Researcher: The target is a phage tail assembly chaperone from Pseudacidovorax.

Target sequence: MAKFRLKAAPTFDAAVKIPLPGGEVGEIVFTFRHRTKAELDAFMARLQTLTDPEAILEMASGWDLEEPFTIENVVVLLDNHYAAPRQVVDVYVSQLFQAKEKNSASSPLH

Starting minibinder: MSLAESEFAKIMKKAARKDPKLRKMILKLLRSLVNGENPEEVLEELLEEAKDNDDYRDMFYYLFYIGKRYPDDVEEFLEELEEEEQ

Structure prediction before any mutation:
Amino acid sequence: MAKFRLKAAPTFDAAVKIPLPGGEVGEIVFTFRHRTKAELDAFMARLQTLTDPEAILEMASGWDLEEPFTIENVVVLLDNHYAAPRQVVDVYVSQLFQAKEKNSASSPLH
Amino acid sequence: MSLAESEFAKIMKKAARKDPKLRKMILKLLRSLVNGENPEEVLEELLEEAKDNDDYRDMFYYLFYIGKRYPDDVEEFLEELEEEEQ
């Protein structure tokens, strides 16, 4: 059980579900960068100027895939899974809006 | 996958039901994105109107991002919100 903390941890983990060919759903657990409300607003303002790989690298610092978390491998992800950027942004923003105080652990919910 | 299945869309809908002014702002932005009629200008107007509310500004930035990349998703969301307007 995660302990409440006034200051959130610098990162938090969250699962992102990505549609796979054939109708199944894959899952990647990203290590997301925590942002305060003011920091999130500043990031959201820049989001429209970023490419999708750049945006993912600014939202996350890692993932649970065997491949290293690099811009090259993020590009591979996006080339193979066209909707991934939307799913990542949706989970990231939703987590920060909903769970402002719960992100003191690396795996907040399962 | 549609915006209606998005967790953030649920957050925005809840907020819009509580604040009719936000509902009108979201509708204005969505209409401009769907119609292609100066959505950048509409975004700037809404950001100024919501300069004291970071949450509203984040919703506008999110919808603008989605609208530029996933226009079908924005169109579906607009249709959903307009049904609630009646």

Modeller: Every structure and effect on binding here is a prediction, presumably a sensible estimate, but not a measurement.

Researcher: What does M1Q do at the binder's N-terminus?

Modeller: Predicted affinity is higher, and this candidate becomes the current lead. Met1 lay against target Gln87 and made a backbone hydrogen bond to target Arg86, whereas Gln1 has no stable partner here. Binder Glu7 gains a backbone hydrogen bond to target Asp90, so the benefit may be indirect.

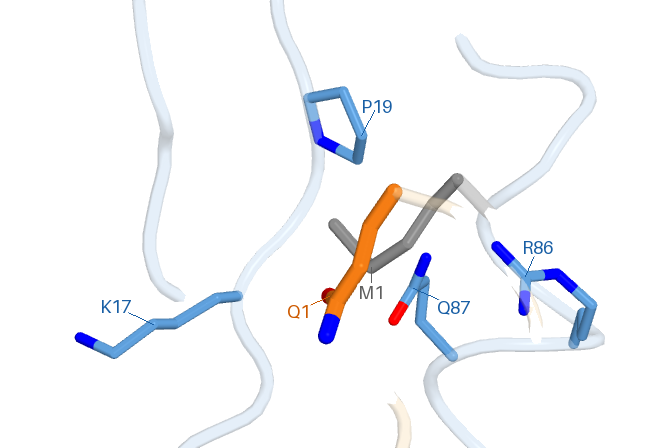
M1Q, with the old side chain in gray, the new one in orange, and target Lys17, Pro19, Arg86 and Gln87 in blue. Dashes in these pictures mark polar contacts in a single prediction; the description keeps to bonds found in a majority of the models.

Researcher: And Y62L, in the binder's fourth helix?

Modeller: It underperforms in silico. Leucine keeps the tyrosine's contact with target Met44 and also touches Val89, so the contacts don't readily explain the drop. The site may prefer an aromatic ring.

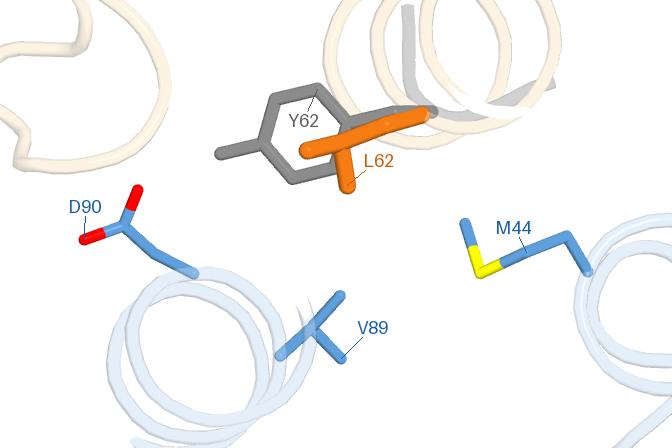
Y62L beside target Met44, Val89 and Asp90.

Researcher: What about R57I/I66K/D73P, across helices four and five?

Modeller: Computed binding goes down sharply. Binder position 57 has no lasting contact before or after. Pro73 gives up the aspartate's salt bridge to target Arg86, while Lys66 brings a positive charge against that same arginine. Proline may also disturb the helix, but these effects can't be separated.

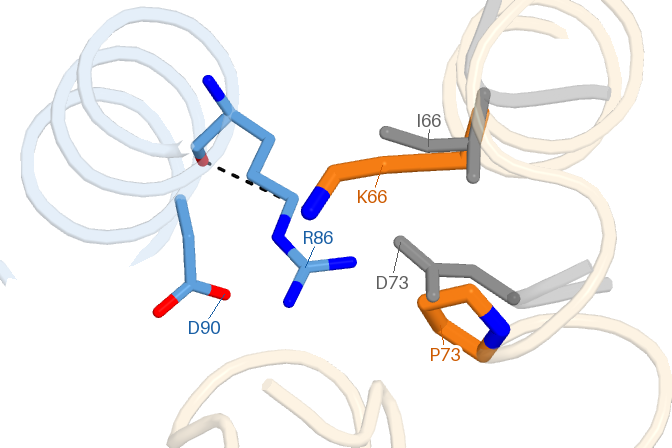
I66K and D73P with target Arg86 and Asp90.

Researcher: How does E7P/A50S/Y65W fare, in helices one, three and four?

Modeller: It outperforms the current lead in silico, and all three mutations carry forward. Binder Tyr65 only grazed target Leu47, but tryptophan rests against Leu47, Gln48, Pro85, Arg86 and Val89. Binder Pro7 loses the backbone hydrogen bond to target Asp90, and position 50 stays out of contact. The broader ring is the likeliest contributor, though it doesn't change alone.

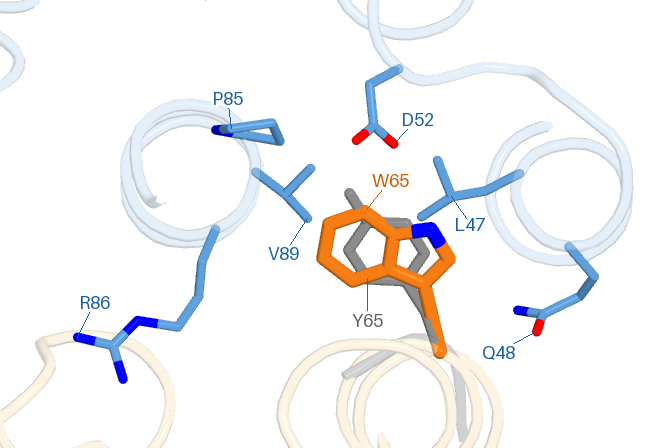
Y65W among target Leu47, Gln48, Pro85, Arg86 and Val89.

Researcher: What happens with S2N/W65F?

Modeller: The modelled interaction gets weaker. Position 2, in the binder's opening loop, just brushes target Arg86 either way. Phe65 keeps target Leu47 and Val89 but loses Gln48, Pro85 and Arg86, suggesting that a single ring covers too little of this surface.

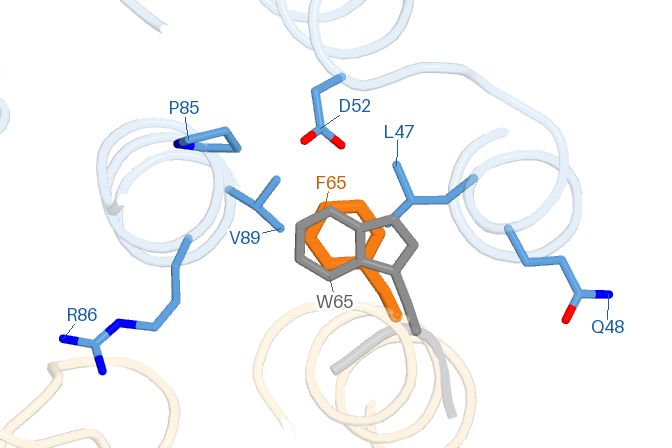
W65F with target Leu47, Gln48, Pro85, Arg86 and Val89.

Researcher: And Y61H alone, in helix four?

Modeller: Predicted affinity is much lower. Binder Tyr61 lay across target Met44, Ala45 and Gln48, with a backbone hydrogen bond to Gln48. Histidine holds none of these, and other contacts rearrange. Its smaller, more polar ring probably suits this partly nonpolar patch poorly.

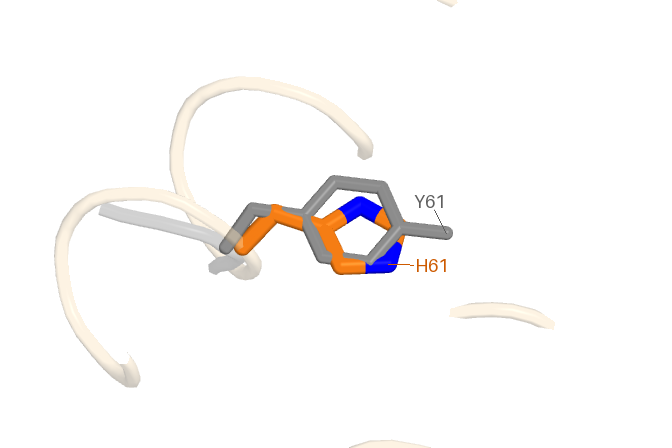
Y61H, with the old binder overlaid on the new pose and no target residue near enough to draw.

Researcher: What does R69Y do, farther along that helix?

Modeller: Computed binding goes down. Binder Arg69 formed a salt bridge with target Asp52 and a hydrogen bond to the backbone of Leu50. Tyrosine merely skims target Gln48, so the arginine's charge and reach appear to matter.

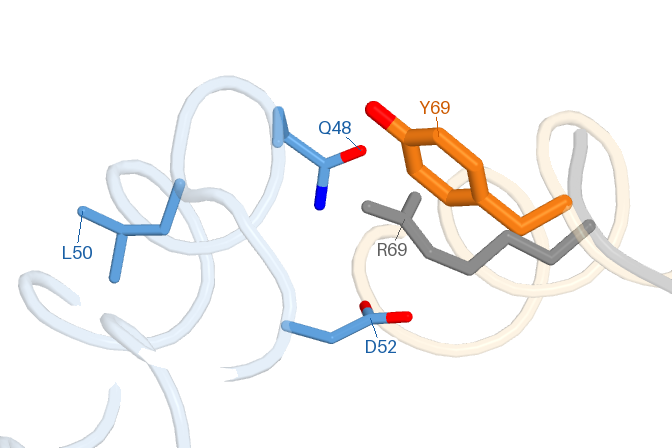
R69Y near target Gln48, Leu50 and Asp52.

Researcher: How about Q1V/S2G/P7A, near the N-terminus?

Modeller: This candidate underperforms in silico. Binder Val1 keeps a backbone hydrogen bond to target Arg86, which Gln1 makes in the current lead, and adds contact with target Pro19. Binder positions 2 and 7 remain marginal. The contacts offer no clear cause, though adding glycine and removing proline could loosen the segment.

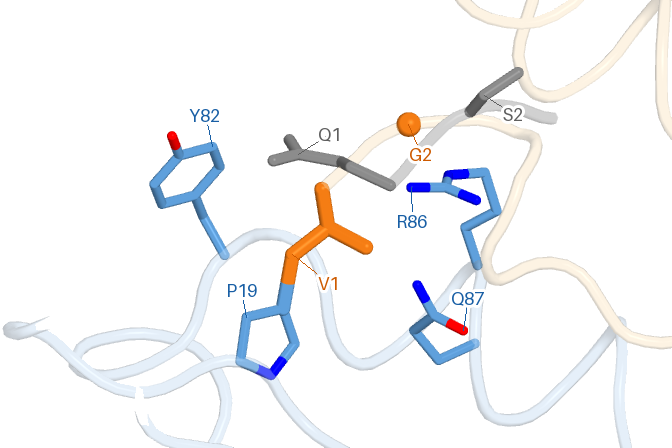
Q1V and S2G with target Pro19, Tyr82, Arg86 and Gln87.

Researcher: What comes of Q1E/D54H/W65L?

Modeller: The modelled interaction gets far weaker. Binder Glu1 loses the bond to target Arg86, and His54 loses the aspartate's contacts with target Lys37 and Asp41. Leu65 sits against target Met44 and Gln48, leaving most of the tryptophan's patch. That fits a need for a large ring, although any of the three mutations could contribute.

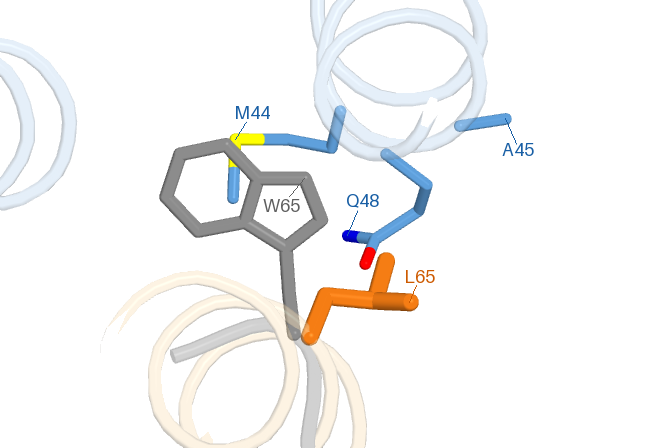
W65L with target Met44, Ala45 and Gln48, the old binder overlaid on the new pose.

Researcher: And D58M, in helix four?

Modeller: Predicted affinity is about the same, so the current lead stays. Binder Asp58 touched target Met44 and Phe97 while sitting near the like-charged Asp41. Methionine removes that pairing and meets target Leu40, Val93 and Phe97, but loses Met44. The gains and losses may cancel.

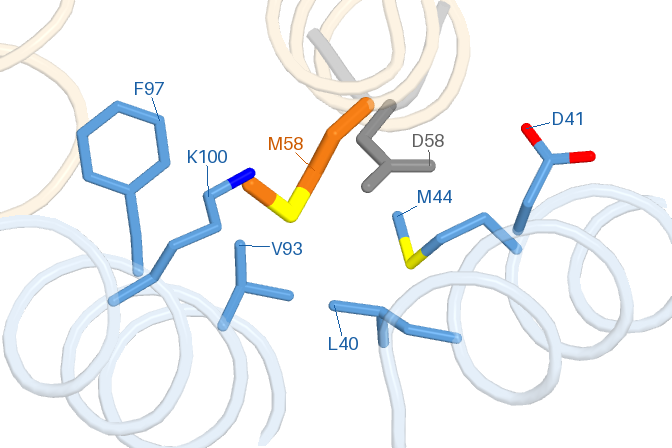
D58M among target Leu40, Asp41, Met44, Val93 and Phe97.

Researcher: What does Y61V give?

Modeller: Computed binding goes down. Valine retains target Met44 but not Ala45 or Gln48. The setback is milder than with histidine, perhaps because a small hydrophobic side chain preserves some of the tyrosine's packing.

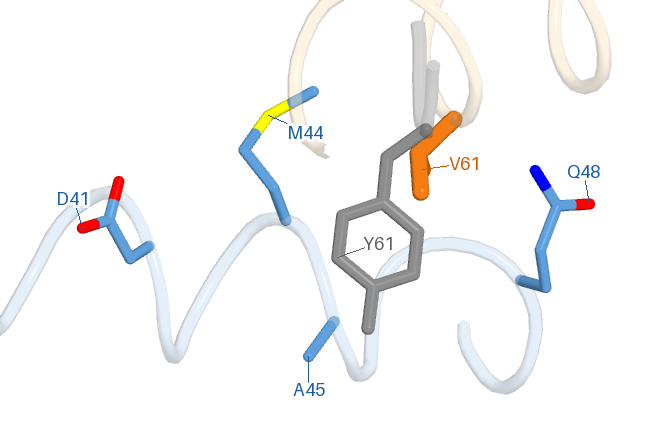
Y61V beside target Asp41, Met44, Ala45 and Gln48.

Researcher: And R57Q/Y61E together?

Modeller: The pair underperforms in silico by a wide margin. In the current lead, Arg57 forms a salt bridge with target Asp41, and glutamine loses it. Binder Glu61 gives up the tyrosine's packing and puts a negative charge near that same aspartate. Lost packing and repulsion plausibly add up.

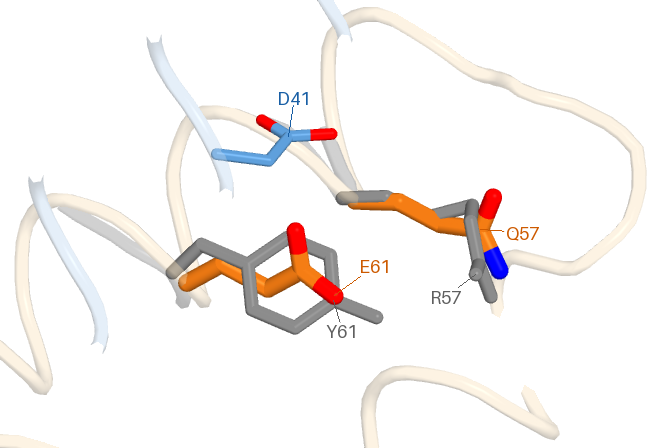
Y61E and R57Q with target Asp41, the old binder overlaid on the new pose.

Researcher: How does I11V/Y70F do, in helix one and the loop after helix four?

Modeller: Predicted affinity is far lower. Binder Ile11 leaned on target Ser94 and Phe97, while the shorter valine scarcely reaches Phe97. Binder Phe70 still lies against target Arg86 but, lacking the hydroxyl, loses the hydrogen bond to its backbone. Either conservative mutation, or both, could be responsible.

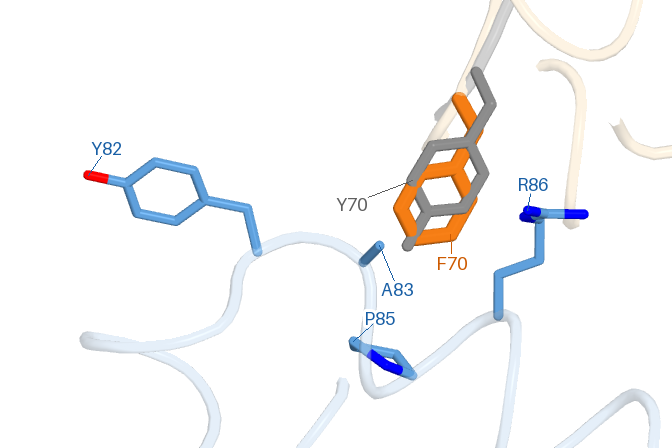
Y70F with target Tyr82, Ala83, Pro85 and Arg86.

Researcher: What about D58I/Y62F, both in helix four?

Modeller: The modelled interaction gets stronger, making this the current lead. Binder Ile58 nestles against target Leu40, Asp41, Met44 and Phe97, removing the like-charge pairing while keeping Met44, unlike methionine. Binder Phe62 retains target Met44 and Val89, and trades a hydrogen bond to Asp90 for packing against it. A better hydrophobic fit seems likely, but neither mutation can take the credit alone.

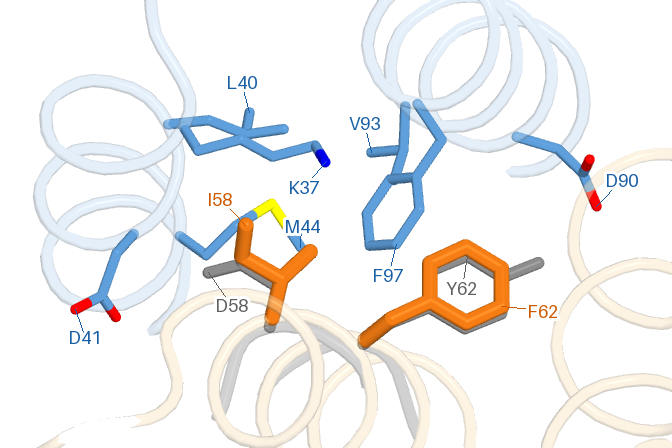
D58I and Y62F among target Leu40, Asp41, Met44, Asp90 and Phe97.

Researcher: What is the effect of L3V/R57K?

Modeller: Computed binding is essentially unchanged, and neither mutation is kept. In the binder's opening loop, Val3 loses the leucine's faint contacts with target Arg86 and Asp90. Binder Lys57 preserves the salt bridge to target Asp41, suggesting either positive side chain can serve.

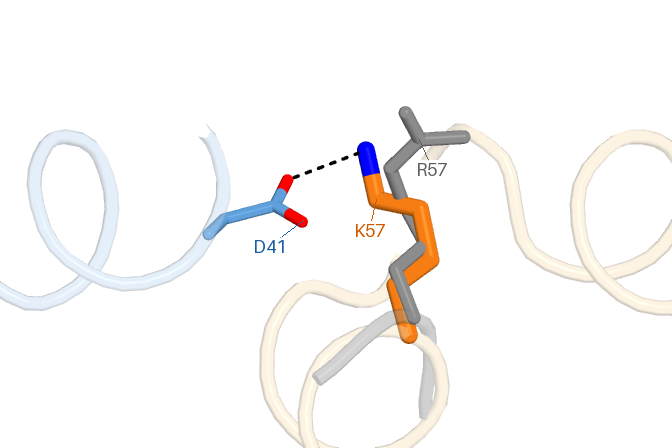
R57K beside target Asp41.

Researcher: And L3F?

Modeller: It performs about level with the current lead in silico and isn't adopted. Phenylalanine settles against target Arg86, which leucine only brushed, but the added contact brings no evident predicted benefit.

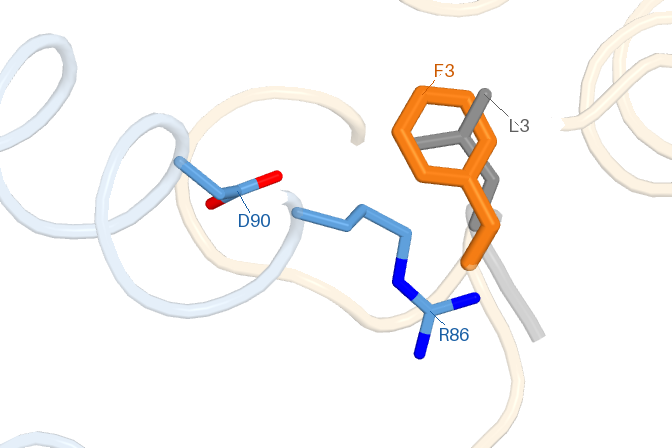
L3F near target Arg86 and Asp90.

Researcher: Which design comes out best overall?

Modeller: The one carrying M1Q/E7P/A50S/D58I/Y62F/Y65W. It far outperforms the starting design in silico, and its interface is predicted with confidence.

Final sequence: QSLAESPFAKIMKKAARKDPKLRKMILKLLRSLVNGENPEEVLEELLEESKDNDDYRIMFYFLFWIGKRYPDDVEEFLEELEEEEQ

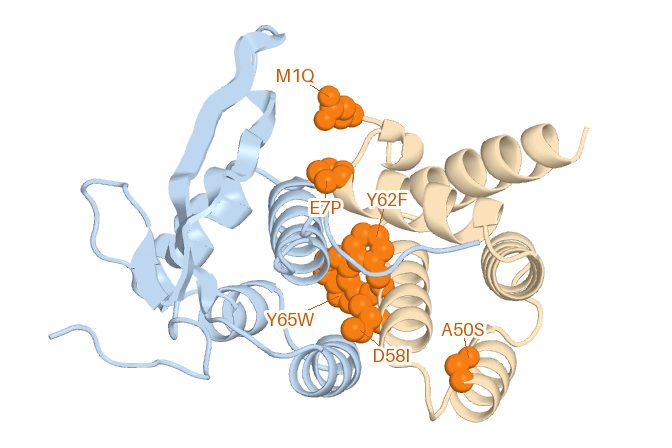
The final complex, with the target in pale blue, the binder in pale orange, and side chains that differ from the start as orange spheres.

Researcher: So what does this target want from a binder?

Modeller: The predictions favor a hydrophobic face on the binder's fourth helix. Tryptophan at 65 spans target Leu47, Gln48, Pro85, Arg86 and Val89, and tyrosine at 61 covers target Met44, Ala45 and Gln48. Isoleucine at 58 and phenylalanine at 62, favored as a pair, complete the packing around target Met44.

Around that face, they favor complementary charges: arginine at 69 for target Asp52, probably arginine or lysine at 57 for target Asp41, and probably aspartate at 73 for target Arg86. Binder Phe8 and Ile11 cover target Ser94 and Phe97, while binder Tyr70 bonds to the backbone of target Arg86. The support for positions 11, 57, 70 and 73 comes from combined mutations, and that for Phe8 from contacts alone.

The predictions disfavor smaller side chains at binder positions 61 and 65, leucine at 62, and combinations that break salt bridges while placing like charges beside target Asp41 or Arg86. They also argue against trimming Ile11 and Tyr70 together, whereas position 3 appears to tolerate different hydrophobic side chains.